The target is a helix-turn-helix domain-containing protein from Sphingomonadales.

Target sequence: MPPRSGHPLHEANLPEPISMRINDACRFTGISRSTLYLLIASGDIEIIKLGASTLVVTESLRRFVNEKRRRAS

Starting nanobody, numbered sequentially along the chain: QVQLVESGGGLVQAGGSLRLSCAASGSDFSLFTIGWYRQAPGKERELVAAILPDGSTGYADSVKGRFTISRDNAKNTVYLQMNSLKPEDTAVYYCNFRRVPQLDRPSPNEVYWGKGTPVTVSS

Folding the sequences together gives this model.
């Protein structure tokens, strides 16, 4: 059965990164580092610590950008 | 029980400086992201400065270059140095502590707010 069977939009075949580093999050979204840090502090963008590493949760970036796109349309 | 105590607010003339402090009691907050918010009468609360556990900082455009956030993890205290103050900086300032989850151990969700410290900048 093709992955799109019975589904309106099929995105399930694309690899989904679980998390990324701060620099990659800036590249991924186009958001400046300073603004990204504000969004992290407000809870709009989620991070998690693993030792000394700071990881940005990819789903939170997608959710934030989608929220802004909806409001802009 | 966690308590946040802001201090350092007051009345200052335009062009002046103030240093706000926010001291947290009862826990080690080294894994918290800390922010300073402000709210002027009739306006929505605005996040103006933030500092992450690693010391990285972010600032709203309206305060960039004039405000500096810093933290002293040994004292569980965050500071906001406010220079070149303008009348539009008049607001009640609040500190906010938000715990950053750790991937490799249990990390309860914790968010704390201070009661606020008023700042008035006269022309």
């Amino acid at each position: 059965m093709p992955p799109r069977s019975g589904h309106p939009l099929h995105e399930a075949n694309l690899p989904e990164p679980i998390s990324m580093r701060i620099n990659d999050a800036c590249r991924f979204t186009g958001i400046s580092r300073s603004t990204l840090y504000l969004l992290i502090a407000s809870g709009d963008i989620e991070i998690i610590k693993l030792g000394a590493s700071t990881l940005v949760v990819t789903e939170s970036l997608r959710r934030f950008v989608n929220e802004k796109r909806r409001r802009a349309s | 029980q966690v308590q946040l105590v802001e201090s350092g607010g007051g009345l200052v003339q335009a062009g002046g400086s103030l240093r706000l402090s926010c001291a947290a009691s009862g826990s080690d907050f080294s894994l918290f992201t800390i922010g300073w918010y402000r709210q002027a009468p009739g306006k929505e609360r605005e996040l103006v400065a933030a500092i992450l556990p690693d010391g990285s900082t972010g600032y709203a455009d309206s305060v960039k270059g004039r405000f500096t956030i810093s933290r002293d993890n040994a004292k569980n205290t965050v500071y906001l140095q406010m220079n070149s103050l303008k009348p539009e900086d008049t607001a009640v300032y609040y500190c906010n502590f938000r715990r950053v989850p750790q991937l490799d151990r249990p990390s309860p969700n914790e968010v704390y707010w201070g009661k606020g410290t008023p700042v008035t900048v006269s022309s």

All structures and binding effects described here are computed predictions, not measurements.

## Mutant 1: S56T, G58R, R98T

In the starting nanobody, our first parent, S56 rests on target Y37, and G58 grazes target S34, Y37 and L38. R98 hydrogen-bonds to the backbone of target A41 and S42 and leans on G43. In silico, the mutant's affinity falls far below the parent's, and no reliable binding pose emerges. Threonine is probably too short to replace arginine's bonds, though the other swaps may contribute.

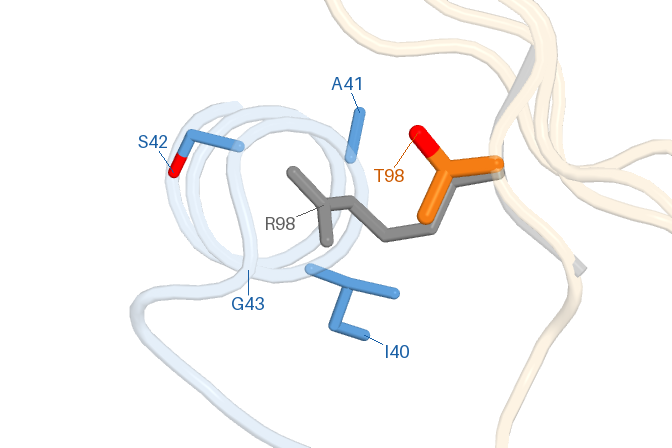
R98T overlaid on the parent's pose, with the old side chain gray, the new one orange and target I40, A41, S42 and G43 blue. Throughout, dashed lines are the polar contacts of just the one model drawn; the text follows the consensus of the predictions, so the two can differ.

## Mutant 2: S56Y, G58E, L103H

Binder S56 and G58 sit by target Y37, while L103 packs against target I48 and L50 and shares a backbone hydrogen bond with K49. There is reason to expect weaker binding from these swaps. E58 gains a hydrogen bond to target S34, but binder Y59 loses its own, and binder A50 and D104 lose contact. H103 keeps the backbone bond but leaves target I48. Filling the space beside the glycine may displace its neighbors.

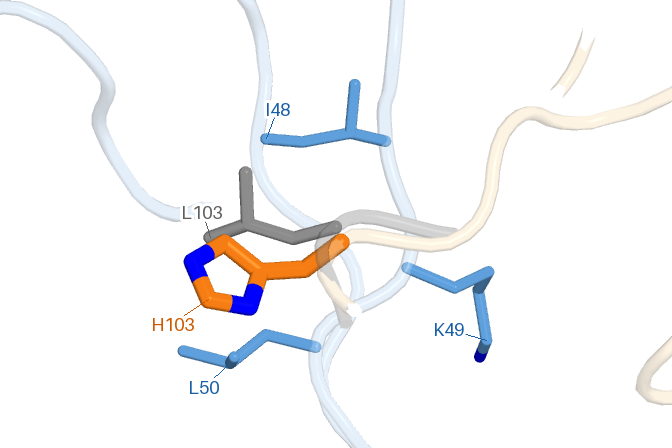
L103H beside target I48, K49 and L50.

## Mutant 3: L52A, D54Y, G58I

In the binder's CDR2 loop, L52 lies against target Y37 and I40, D54 brushes target T54, and G58 skims the helix around target Y37. Note that these swaps are expected to weaken the complex greatly. The mutant has no dependable pose. Alanine may leave a hydrophobic gap, while the larger newcomers may crowd the interface.

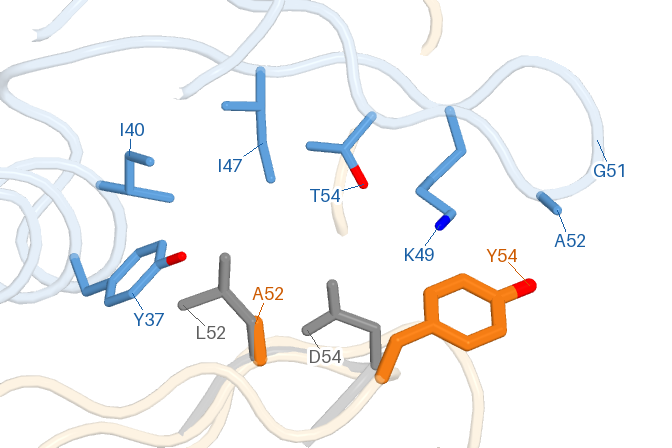
L52A and D54Y overlaid on the parent's pose, near target Y37, I40, K49 and T54.

## Mutant 4: S56T, Y59L

Binder S56 touches target Y37, and Y59 makes a backbone hydrogen bond to target S34. Computed affinity declines relative to the parent. Both interactions survive, so the contacts don't explain the drop.

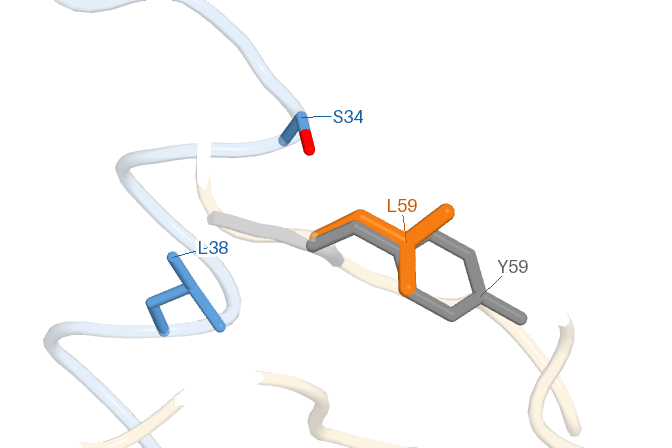
Y59L with target S34 and L38.

## Mutant 5: G58D, Y59V, L103V

Binder G58 and Y59 sit at target S34, and L103 lies along target I48, K49 and L50. We can expect these swaps to make binding much weaker. No convincing pose remains. Crowding at position 58 is plausible, but nothing isolates it.

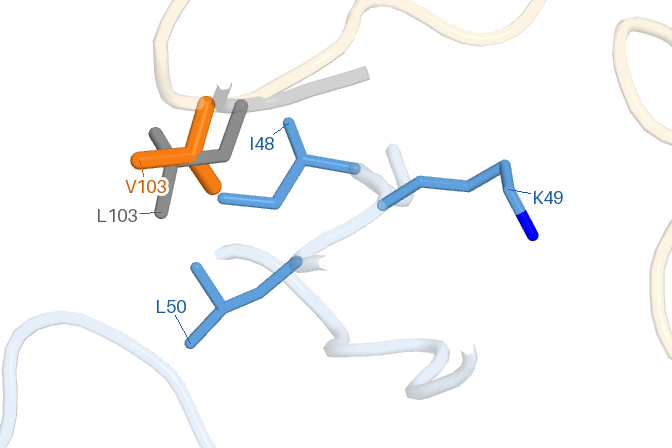
L103V next to target I48, K49 and L50.

## Mutant 6: L52Y, R98N

Binder L52 covers target Y37 and I40, and R98 bonds to the backbone of target A41 and S42. The pair of swaps is expected to weaken the complex severely, and the binder cannot be placed with confidence. Tyrosine may be too bulky for its site, and asparagine too short to reach the target's backbone.

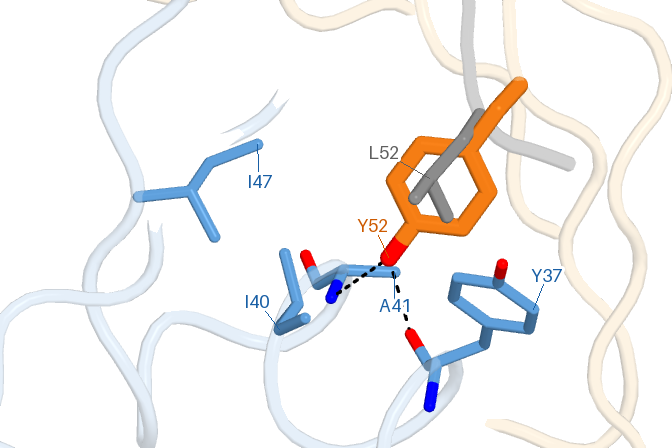
L52Y among target Y37, I40, A41 and I47.

## Mutant 7: L52R, V100S, L103H

Binder L52 meets target Y37 and I40, while V100 and L103, in CDR3, cover the target strand from I47 to L50. In silico, affinity drops steeply, with no trustworthy pose. Each swap puts a polar group against largely greasy surface, which probably costs favorable packing.

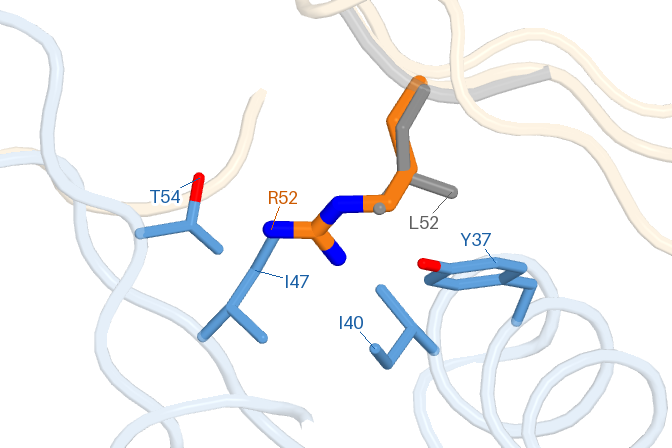
L52R overlaid on the parent's pose, with target Y37, I40, I47 and T54.

## Mutant 8: S56W, P101I, Q102I

Binder S56 touches target Y37, P101 pairs backbones with target K49, and Q102 grazes target I48 and K49. There is reason to expect neither stronger nor weaker binding, so the parent stays. W56 extends to target I22 and T54, I101 keeps the backbone bond, and binder D54 gains a salt bridge to target K49. Binder D104 leaves target L50, which may offset some of the gain.

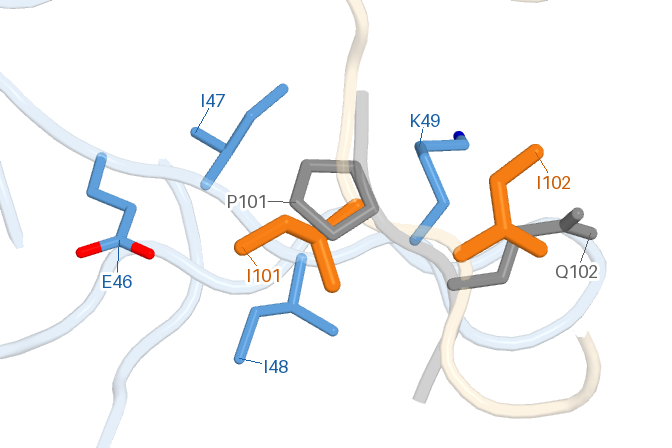
P101I and Q102I along target E46, I47, I48 and K49.

## Mutant 9: A50M, L52V, P101Y

Binder A50 sits against target L38, L52 against target Y37 and I40, and P101 bonds to the backbone of target K49. Note that a much weaker complex is expected. Without a reliable pose the cause is uncertain, but methionine may overfill alanine's space while valine falls short of leucine's reach.

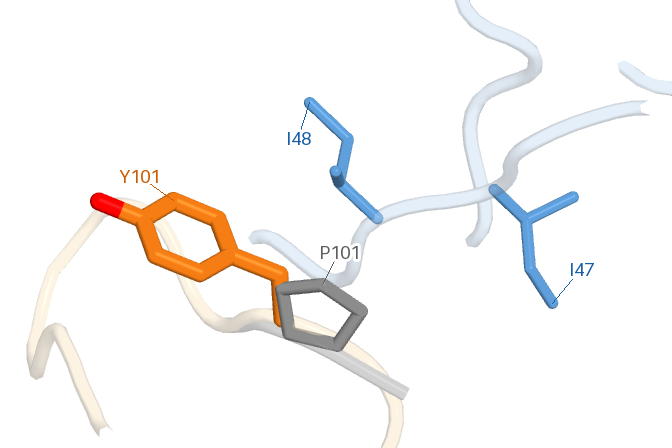
P101Y near target I47 and I48.

## Mutant 10: P53L, Q102E, D104E

Binder P53 has no lasting target contact, Q102 brushes target I48 and K49, and D104 rests on target L50. Modelled affinity is on par with the parent's, and the swaps are not kept. L53 reaches target K49 and E104 stays on L50, but binder T33 loses target A41, perhaps an even trade.

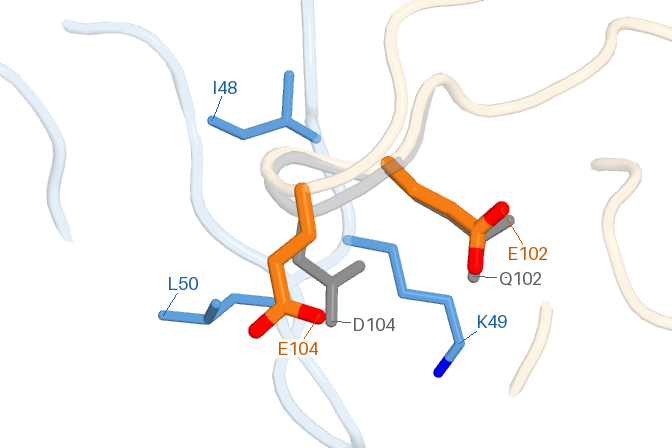
Q102E and D104E with target I48, K49 and L50.

## Mutant 11: L52W, V100A, L103F

Binder L52 packs against target Y37 and I40, and V100 and L103 line the target strand. We can expect far weaker binding here, and no clear pose appears. All the replacements are hydrophobic, which suggests that size and shape matter too.

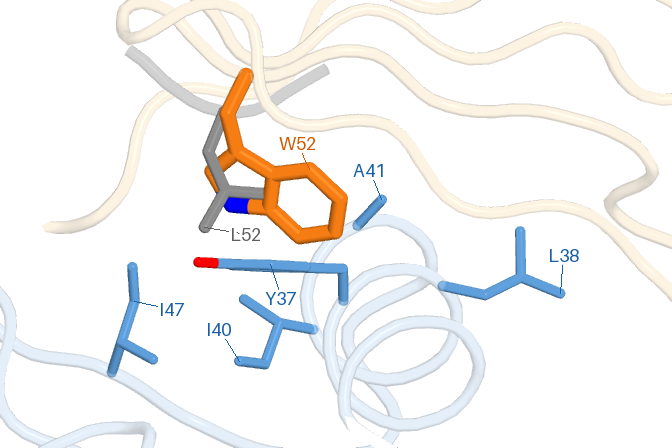
L52W with target Y37, L38, I40, A41 and I47.

## Mutant 12: T33V, L52M, T57S

Binder T33, in CDR1, touches target A41. L52 meets target Y37 and I40, and T57 skims target S34 and Y37. These swaps are expected to strengthen the complex, and the mutant becomes the parent.

V33 now reaches target I40 as well as A41, while M52 and S57 keep their predecessors' contacts. Valine trades threonine's hydroxyl for a methyl, which may suit this nonpolar helix face. Flexible methionine may settle where shorter, charged or aromatic residues cannot. No swap can take sole credit.

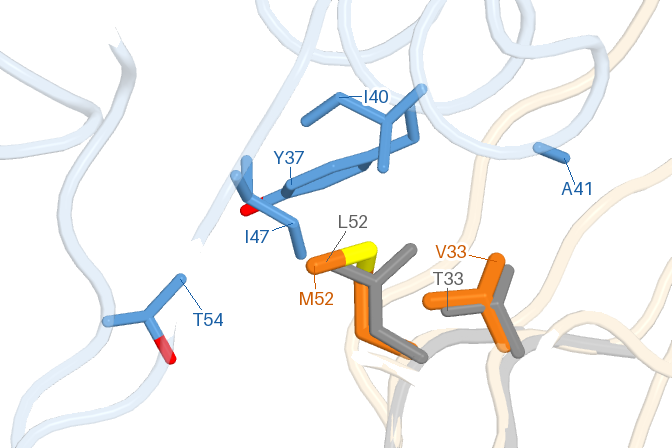
L52M and T33V facing target Y37, I40, A41 and I47.

## Mutant 13: R98A, V100Q, P101K

In the new parent, R98 bonds to target A41 and S42, V100 covers target I47 through K49, and P101 touches target I48 and pairs backbones with K49. In silico, affinity declines sharply. A98 has no steady contact, Q100 loses target I48, and K101 loses the backbone bond. The likely cause is CDR3 loosening from both helix and strand.

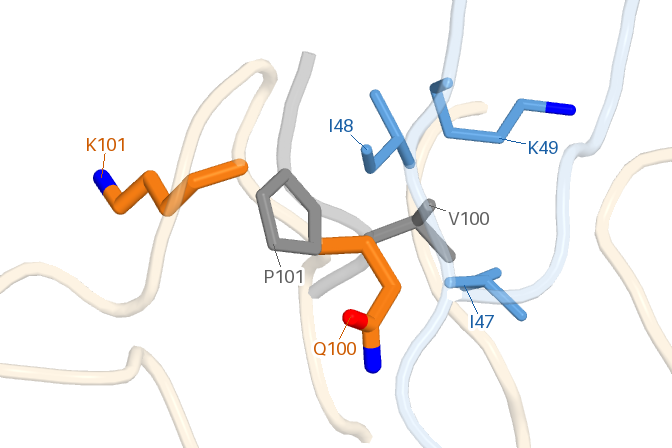
V100Q and P101K beside target I47, I48 and K49.

## Mutant 14: V33I, M52L, R98T

Binder V33 touches target I40 and A41, M52 touches target Y37 and I40, and R98 holds the end of that helix. There is reason to expect weaker binding. I33 picks up target I47, but neither it nor L52 packs against I40, and T98 loses hold of the target. Either loss could be responsible.

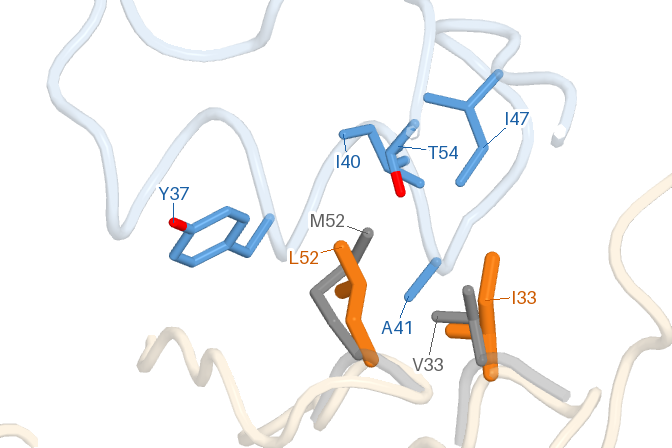
V33I and M52L with target Y37, I40, A41 and I47.

## Mutant 15: A50L, M52W, V100E

Binder A50 meets target L38, M52 meets target Y37 and I40, and V100 lies on target I47 through K49. Note that the complex is expected to weaken greatly, with no credible pose. Extra bulk against the helix and a charge against the strand's isoleucines are both plausible causes.

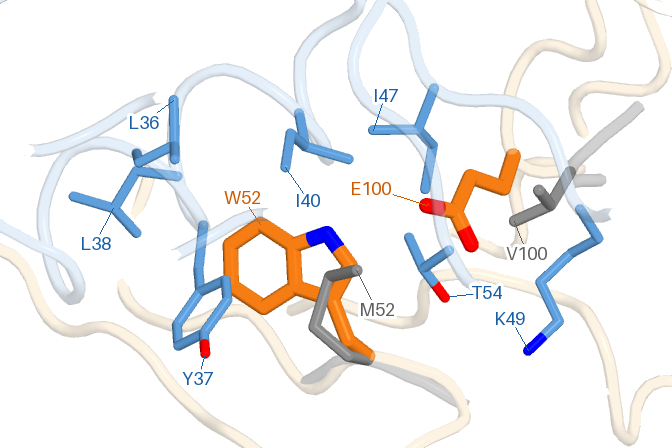
V100E and M52W overlaid on the parent's pose, near target Y37, I40, I47 and K49.

## Mutant 16: P53D, L103A

Binder P53 makes no steady contact, while L103 packs against target I48 and L50 and pairs backbones with K49. Computed affinity improves over the parent, and both swaps carry forward.

D53 forms a salt bridge with target K49, and A103 keeps leucine's partners despite its size. Binder V100 and P101 slip off target I48, and D104 off target L50. The new charge pair may outweigh that lost packing, though neither swap is tested alone.

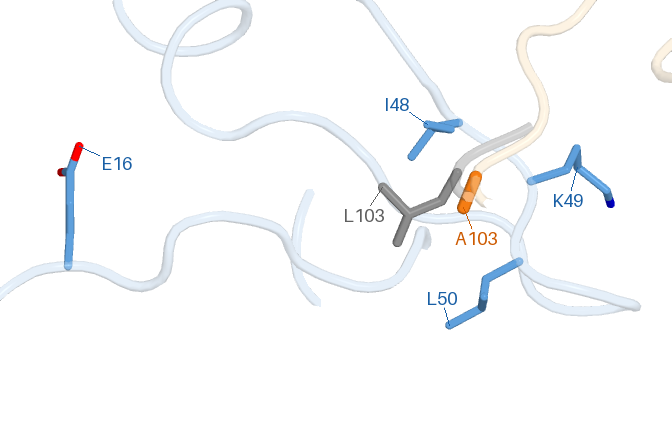
L103A with target E16, I48, K49 and L50.

## Mutant 17: F32Y, P106N

Neither binder F32 nor P106 consistently touches the target. We can expect about the same binding, so the parent stays. Binder D53 adds packing against target K49, but the new residues remain out of contact, probably why little changes.

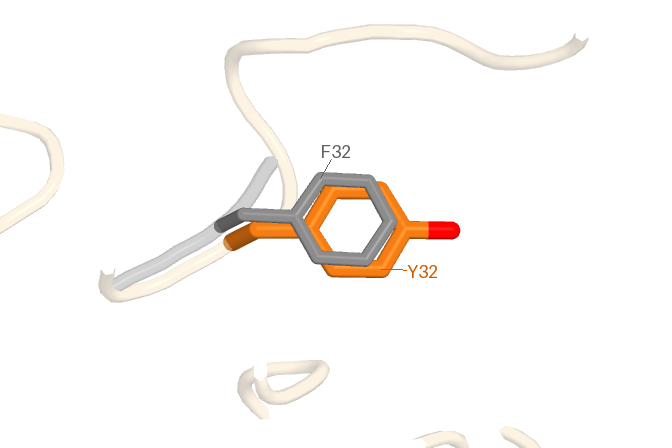
F32Y, with no target residue close enough to draw.

## Mutant 18: V33T, Q102E

In this parent, V33 rests on target A41 and Q102 on target K49. The swaps are expected to leave the complex about as strong, and are not kept. T33 still touches target A41, while E102 only grazes target I48 and K49. This suggests that valine is not essential at position 33.

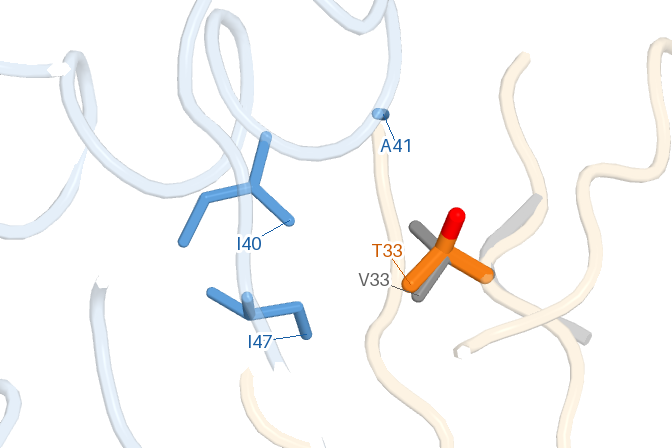
V33T near target I40, A41 and I47.

## The final design

The best design is mutant 16, carrying T33V, L52M, P53D, T57S and L103A. It is predicted to bind better than the start, with moderate confidence in its modelled interface.

Final sequence: QVQLVESGGGLVQAGGSLRLSCAASGSDFSLFVIGWYRQAPGKERELVAAIMDDGSSGYADSVKGRFTISRDNAKNTVYLQMNSLKPEDTAVYYCNFRRVPQADRPSPNEVYWGKGTPVTVSS

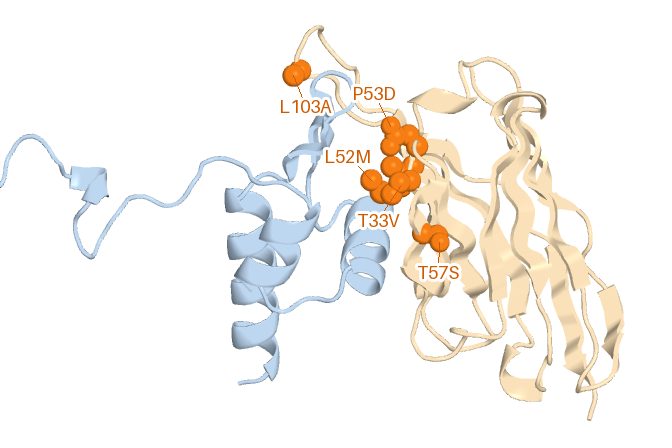
The final complex, with the target pale blue, the binder pale orange and side chains that differ from the start as orange spheres.

## What this target wants

Against the target helix, the predictions favor closely fitted side chains: methionine or leucine at binder position 52 for target Y37 and I40, valine or threonine at 33 for target A41, and binder L47 and A50 for target L38. They also favor keeping binder Y59 by target S34, and R98 for its reach to the backbone at the helix's end.

Along the target strand, they favor valine at binder position 100, backbone bonds from 101 and 103 to target K49, and aspartate at 53 to meet that lysine's charge. Alanine appears sufficient at 103, and 102 tolerates variety.

The predictions argue against replacing binder G58, enlarging A50, shortening R98, making V100 smaller or polar, or putting small, aromatic or charged residues at 52. Each of these warnings comes from combined swaps, so it reflects a recurring pattern rather than an isolated effect.